This site poses a mixed chemical problem: a binder must cover greasy helical side chains while accommodating the charged and aromatic residues around them. The target is a beta-lactamase-related domain-containing protein.

Target sequence: MYRKRLTSALVCTTTLAVAFAPAAVMRLVVDGRLRLDDRAGEHVPQLAGHPVTVRQLLKQTSGLPEYTPLVDRSRPGASEEYLALALAEPPVFGPGEDWGYSKTDYLVLGMVIDQVSGVGFRTYVEREILTATASPPSR

Starting 66-residue minibinder: MISKEEFEKFKKNPKAVYRFLIEKKEKGELLFLEFFSEEDYLFAFYDPEDDSVFVEINGEFYNFSR

Backbone model:
């Protein structure tokens, strides 16, 4: 009955991505539309040339800085803006060198799914995951 | 997707996910697990590059390795 204190931090800003982005990534991988060893920058232009891979994002070994303390909560922002805030900071560690939870990893995975799915992250999750689990035999 | 019974087992003992995935890998099967319901979720991933298992259960994270 092992718990991590990270649960509270996850609820605030990226709950949909934390819960569903990994499963959506794996569905895209199984379908041959994405590879775990793809550099995230192949799909997310803000990471062009960055060595981080989809695999590293999935398992929390990217070293990307947390974006949430950097966000100005008085203004709405887009994922690209939040990612730019994180990328302006030095990495926590080099990609694959350590393990450490970062909401930025899930932000980026959501952006990858947006790009690769053709329908966007929310729609893809609704069709491929939520419909499969939320369509009981009865109406 | 794993069954509700398997989910409840892994929720009580997340380390059991590691053994379960290793058995699947040895049989040439998938390297990940998932479970989704209205209230619960699980995702687990076995990475053969470093023999580790990442597990997420309802917003709690675990990294099991060798």
């Amino acid at each position: 009955m092992y718990r991590k204190r990270l649960t509270s931090a996850l609820v605030c800003t990226t709950t949909l991505a934390v819960a569903f982005a990994p499963a959506a990534v794996m569905r895209l991988v199984v379908d041959g539309r994405l590879r775990l060893d793809d550099r995230a920058g192949e799909h997310v232009p803000q990471l062009a040339g960055h060595p981080v891979t989809v695999r590293q994002l999935l398992k929390q070994t990217s070293g990307l800085p947390e974006y949430t303390p950097l966000v100005d909560r008085s203004r709405p922002g887009a994922s690209e803006e939040y990612l730019a805030l994180a990328l302006a900071e030095p990495p926590v560690f080099g990609p694959g060198e350590d393990w450490g939870y970062s909401k930025t990893d899930y932000l980026v995975l959501g952006m990858v799914i947006d790009q690769v799915s053709g329908v966007g992250f929310r729609t893809y999750v609704e069709r491929e995951i939520l419909t499969a689990t939320a369509s009981p035999p009865s109406r | 997707m794993i069954s509700k019974e398997e989910f409840e087992k892994f929720k009580k003992n997340p380390k059991a996910v590691y053994r379960f995935l290793i058995e699947k890998k040895e049989k040439g099967e998938l390297l990940f697990l998932e479970f989704f319901s209205e209230e619960d979720y699980l995702f687990a991933f076995y990475d053969p590059e470093d023999d580790s298992v990442f597990v997420e259960i309802n917003g709690e994270f675990y990294n099991f390795s060798r």

All structures and outcomes here are computed, not measured. Each variant mutates the parent sequence, meaning the best binder so far.

Problem: Is the variant with F to L at position 36 and D to N at position 50 better, worse or the same?

Solution: Predicted to be far worse, with no reliable pose. Binder F36 covers target F20, A23 and I129, while binder D50 pairs with target K59. Losing the ring, the charge or both may be responsible.

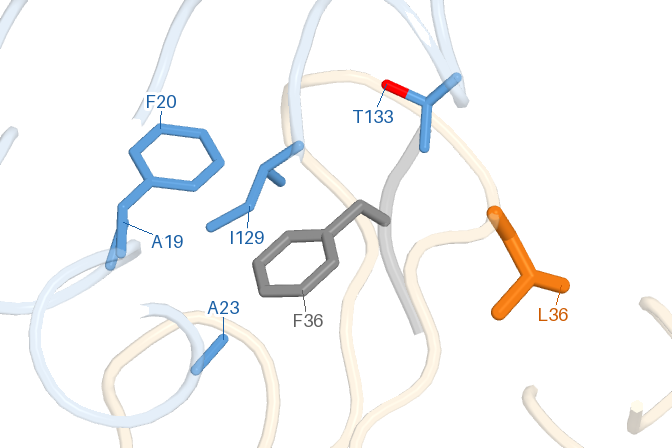
F to L at position 36, overlaid on the parent pose near target F20, A23 and I129 (old side chain gray, new orange, target blue). Only one of the repeated predictions is pictured each time, with dashes for its possible hydrogen bonds; the text follows the consensus of the predictions, so the two can differ.

Problem: Should we worry about F to L at position 43 with E to V at position 56?

Solution: Yes, predicted binding worsens and the pose is uncertain. Binder F43 nestles among target P22, A23, M26 and L58, a patch leucine may underfill. Valine also replaces a glutamate resting against target V18.

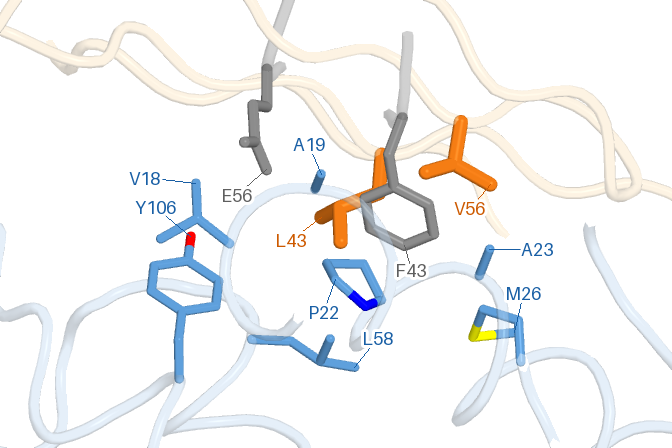
F to L at position 43 and E to V at position 56, near target V18, M26 and L58.

Problem: Keep, cut or indifferent: K to W at position 12 with F to I at position 45?

Solution: Cut; modelled binding is far worse, without a dependable pose. Binder K12, in a helix, has no steady contact, so suspicion falls on removing the strand 2 ring from target L36, L58 and K59.

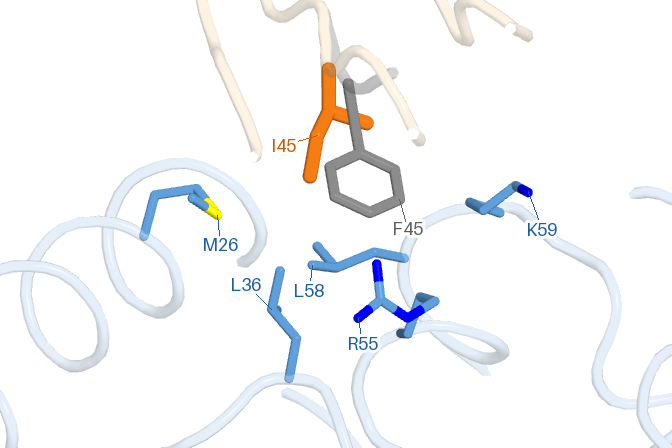
F to I at position 45, near target L36, L58 and K59.

Problem: Does F to V at position 36 with Y to I at position 41 make a stronger partner?

Solution: No, a far weaker one is predicted, its placement unresolved. Smaller branched side chains may not reach target A19, F20 and A23 as the rings do.

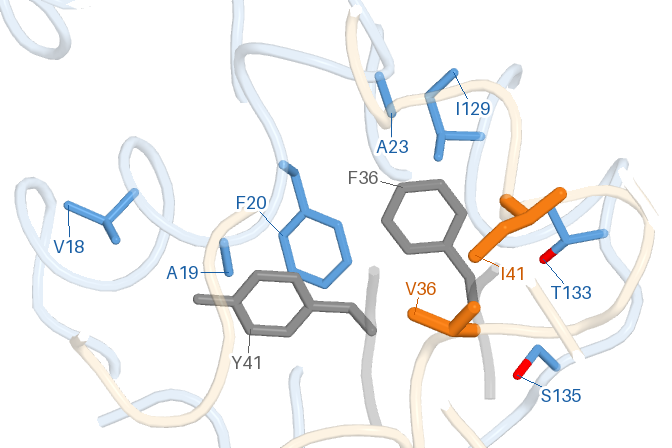
F to V at position 36 and Y to I at position 41, near target A19, F20 and A23.

Problem: True or false: M to Q at position 1 with P to I at position 48 strengthens binding.

Solution: False; computed binding weakens. Binder Q1 still meets target T133, while binder I48 loses only a glancing touch on target R55. The pose shifts, perhaps because proline shapes its loop, and contacts with target L36 and V18 are lost elsewhere.

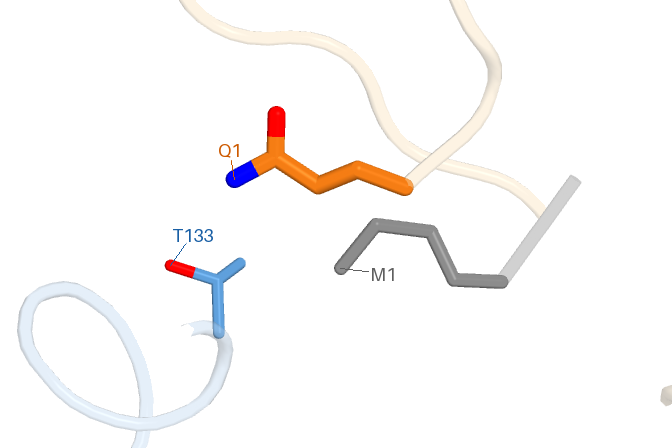
M to Q at position 1, beside target T133.

Problem: Would D to W at position 50 with N to V at position 63 loosen the hold?

Solution: Yes, greatly in the prediction, which finds no convincing pose. Tryptophan cannot keep the loop's salt bridge to target K59, and valine may fit target W99 less well than asparagine.

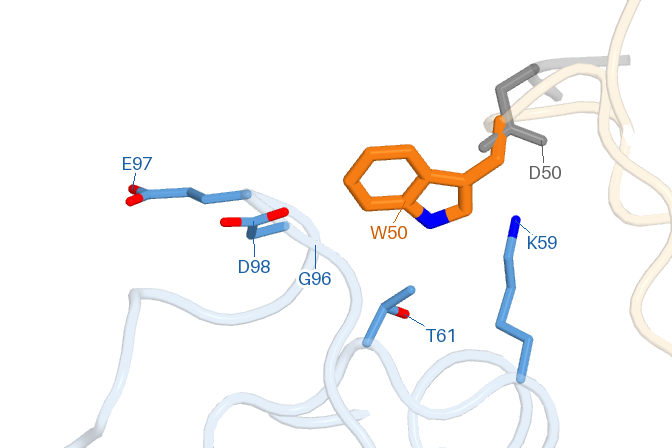
D to W at position 50, overlaid on the parent pose near target K59 and T61.

Problem: Better, worse or the same: F to D at position 43 with F to I at position 61?

Solution: Predicted to be far worse, with no trustworthy placement. Aspartate would bury a charge beside target M26 and L58, which is usually costly. The ring against target V18, Y101 and Y106 goes too.

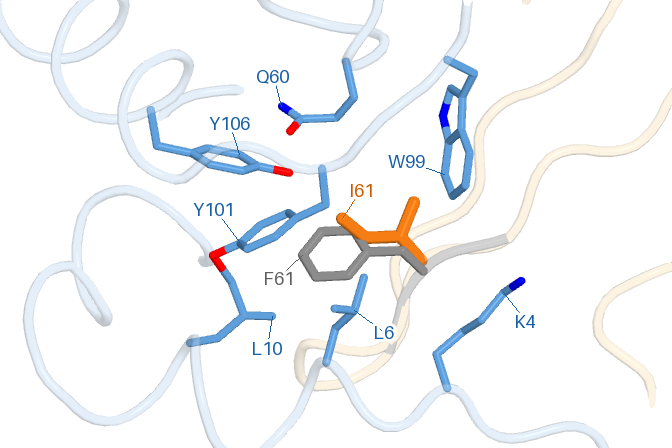
F to I at position 61, overlaid on the parent pose near target Y101 and Y106.

Problem: Is F to I at position 43 with E to D at position 60 cause for worry?

Solution: Yes, binding is expected to worsen. In a shifted pose, binder I43 keeps target A23 but loses P22, M26 and L58. Binder position 60 has no steady contact either way, making lost packing the likelier cause.

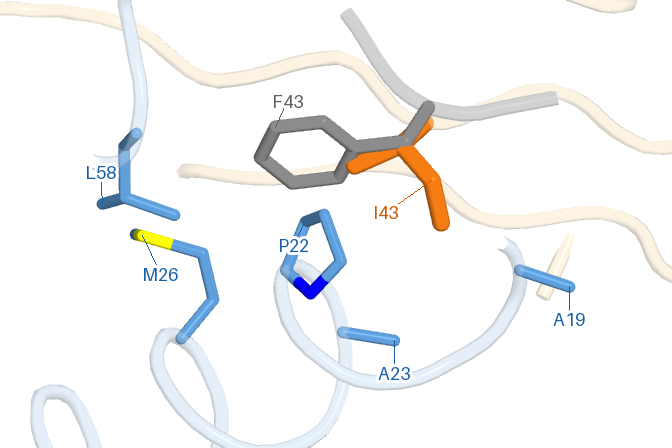
F to I at position 43, near target P22, A23, M26 and L58.

Problem: Keep, cut or indifferent: F to P at position 61 with N to F at position 63?

Solution: Keep; predicted binding improves greatly, and this becomes the parent sequence. On strand 4, binder P61 retains only target Y101, but binder F63 extends beyond target W99 to K59 and T61. The pose shifts, adding a salt bridge to target R5 and packing and a hydrogen bond to target Y101. Broader aromatic coverage and reseating may both help.

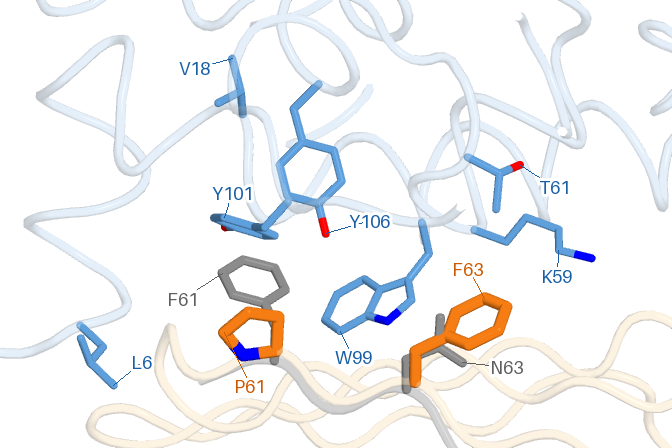
F to P at position 61 and N to F at position 63, near target K59, W99 and Y101.

Problem: Does D to H at position 40 with F to W at position 45 give a stronger partner?

Solution: No, a weaker one is predicted. Binder H40 loses a faint touch on target L6, while tryptophan keeps phenylalanine's target neighbours M26, L36, R55, L58 and K59. The contacts do not clearly explain the decline.

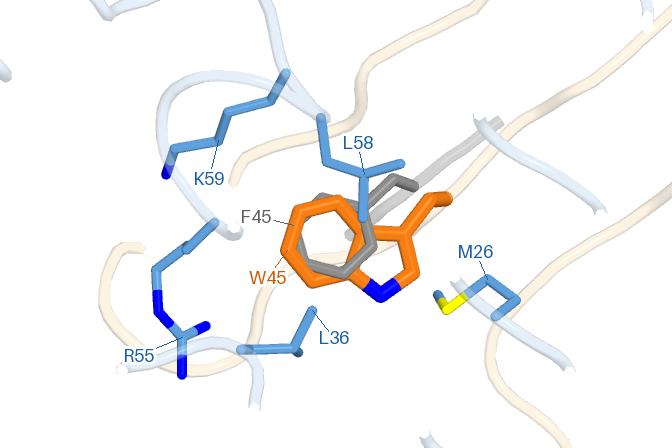
F to W at position 45, near target M26, L36 and L58.

Problem: True or false: E to G at position 38 with P to Y at position 61 strengthens binding.

Solution: False; modelled binding is much weaker. Glycine gives up a salt bridge to target R5 and a backbone hydrogen bond to target L6. Tyrosine hydrogen-bonds to target Y101, but the pose shifts and binder F54 and E56 lose that residue, possibly through crowding.

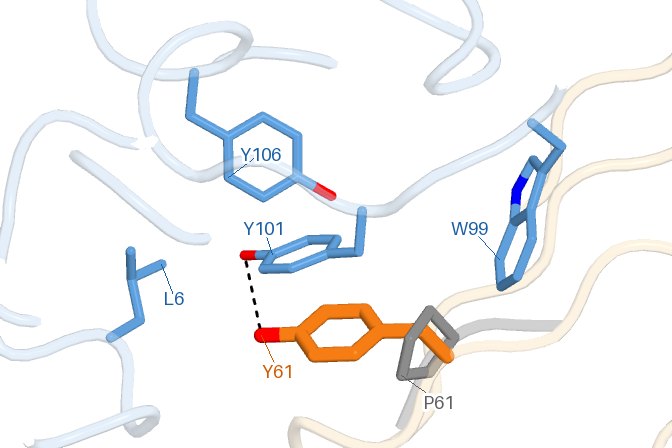
P to Y at position 61, near target Y101 and Y106.

Problem: Would F to L at position 54 with F to Q at position 63 loosen the hold?

Solution: Yes, the predicted hold loosens sharply, leaving no credible pose. The two rings cover target K59, Q60, T61, W99 and Y101, a surface their replacements probably cannot span.

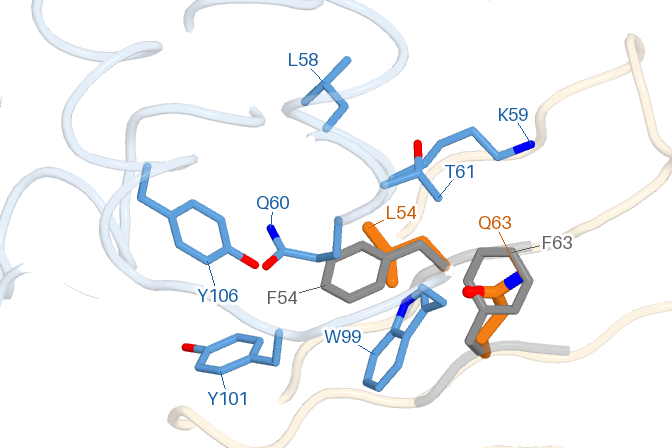
F to L at position 54 and F to Q at position 63, near target K59, Q60 and W99.

Problem: Better, worse or the same: E to D at position 34 with F to H at position 54?

Solution: Far worse by prediction, with placement uncertain. Shorter aspartate may miss the salt bridge to target R27, and polar histidine may pack less well on target K59, Q60 and Y101.

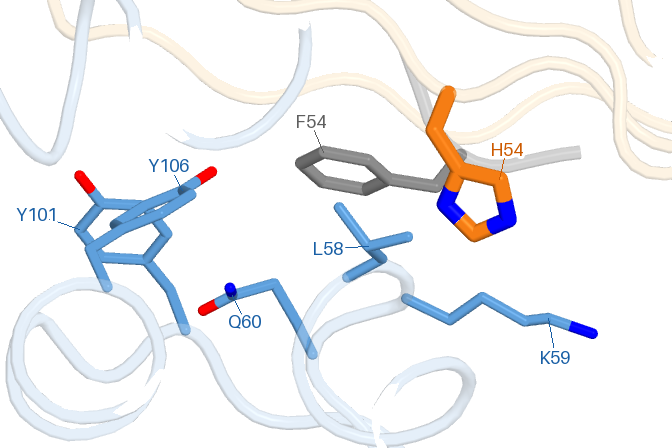
F to H at position 54, near target K59, Q60 and Y101.

Problem: Should F to Y at position 54 with F to L at position 63 worry us?

Solution: Yes, computed binding worsens. Tyrosine trades packing on target Y101 for a hydrogen bond to target Y106, while leucine keeps target W99 but loses K59 and T61. The new bond apparently cannot repay the lost packing.

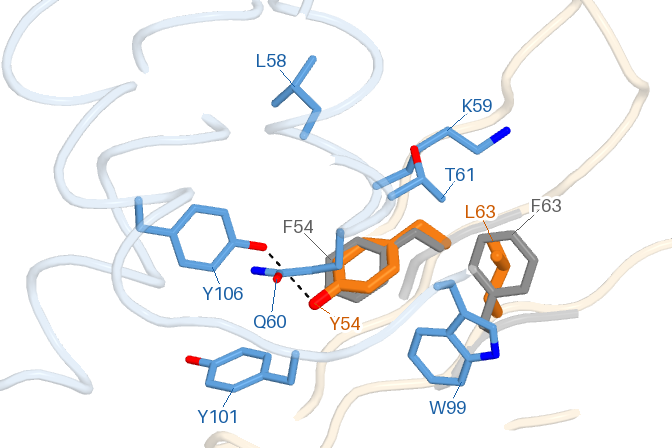
F to Y at position 54 and F to L at position 63, near target W99 and Y106.

Problem: Keep, cut or indifferent: Y to H at position 41 with E to K at position 56?

Solution: Cut; predicted binding worsens. Histidine moves from target A19 to F20. Lysine bonds to the backbone of target V18, abandoning glutamate's hydrogen bonds to target Y101 and Y106, whose hydroxyls may prefer an acceptor here.

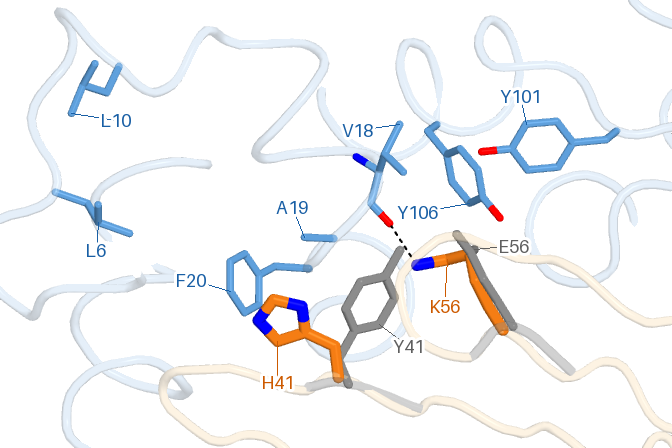
Y to H at position 41 and E to K at position 56, near target V18, F20 and Y106.

Problem: Does E to Q at position 34 with E to G at position 49 make a stronger partner?

Solution: No, a roughly equivalent one is predicted. Salt bridges to target R27 and R55 disappear, but so does a like-charge approach to target D37, which may compensate.

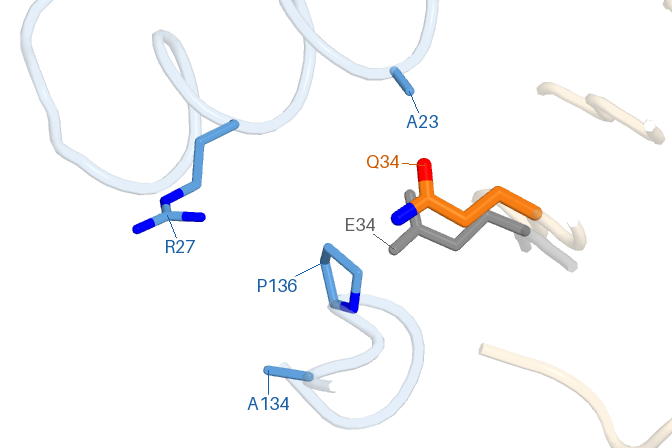
E to Q at position 34, near target A23 and R27.

Problem: True or false: E to G at position 38 with Y to H at position 41 strengthens binding.

Solution: False; modelled binding is essentially unchanged. Glycine releases target R5 and L6, while histidine keeps target A19. This tolerance suggests that binder Y61 and K56 are the costlier mutations in the earlier pairings.

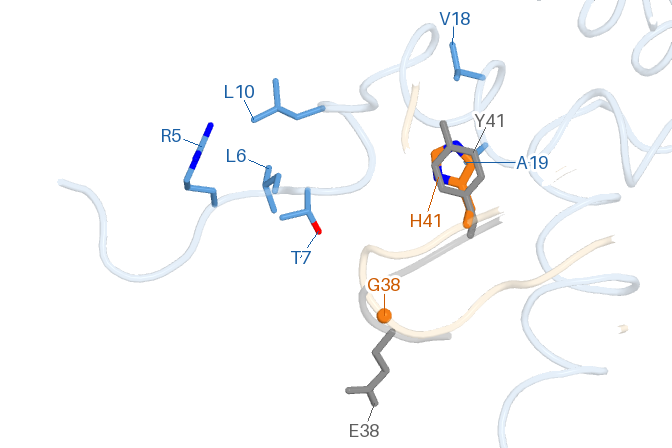
E to G at position 38 and Y to H at position 41, near target R5, L6 and A19.

Problem: Would L to E at position 30 with E to K at position 49 loosen the hold?

Solution: No, the predicted hold tightens, giving a new parent sequence. Where leucine makes no steady contact, binder E30 lies against target L36 and forms a salt bridge with target R55. Binder K49 turns repulsion from target D37 into a salt bridge, though it now sits near the like charge of target R55. The two loop mutations may cooperate.

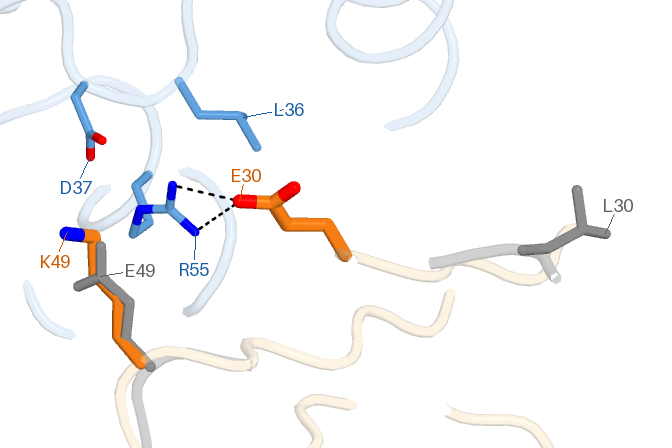
L to E at position 30 and E to K at position 49, near target L36, D37 and R55.

Problem: Better, worse or the same: E to P at position 30 with F to E at position 63?

Solution: Predicted to be far worse, in a shifted pose. Proline leaves target L36 and R55 for V30. Glutamate pairs with target K59 but surrenders the ring's packing on target K59, T61 and W99, probably a poor exchange.

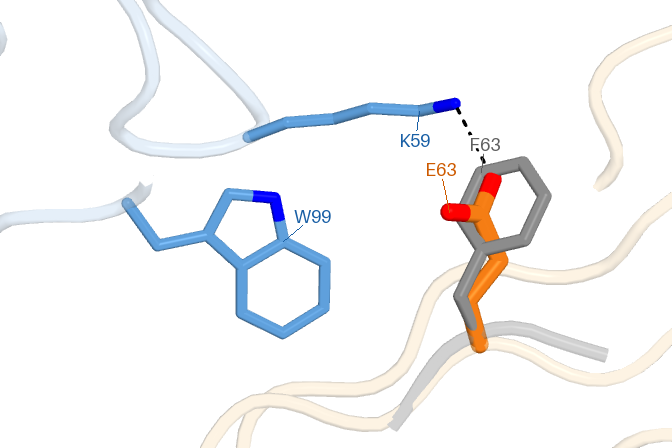
F to E at position 63 near target K59 and W99, with the parent overlaid on the new pose.

The best design, predicted to bind far better than the start, carries L to E at position 30, E to K at position 49, F to P at position 61 and N to F at position 63.

Final sequence: MISKEEFEKFKKNPKAVYRFLIEKKEKGEELFLEFFSEEDYLFAFYDPKDDSVFVEINGEPYFFSR

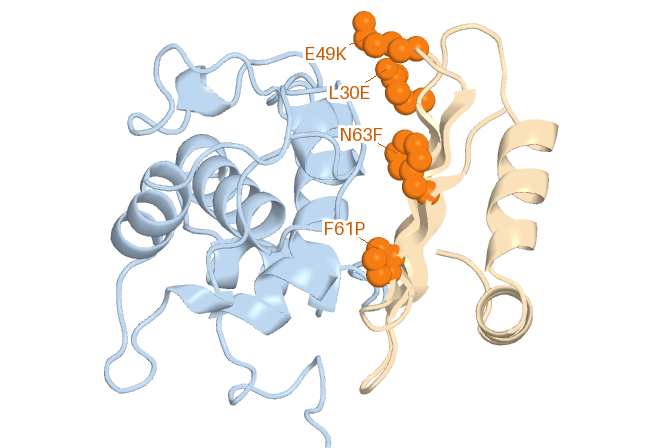
The final complex, with the target pale blue, the binder pale orange and the mutated side chains as orange spheres.

The predictions favor an aromatic sheet face: binder F36, F43 and F45 against the target's hydrophobic helical surface, and binder F54 and F63 over target K59, Q60, T61 and W99. Alongside, they favor compact binder P61 and an acceptor at position 56 for target Y101 and Y106. At the rim, acids at binder positions 30, 47 and 50 match target R55 and K59, and a base at 49 matches target D37. Binder positions 34, 38 and 41 appear more forgiving.

Because the mutations come in pairs, individual preferences remain inferences. The predictions argue against shrinking, enlarging or charging those phenylalanines, and against trading their packing for a lone hydrogen bond or salt bridge.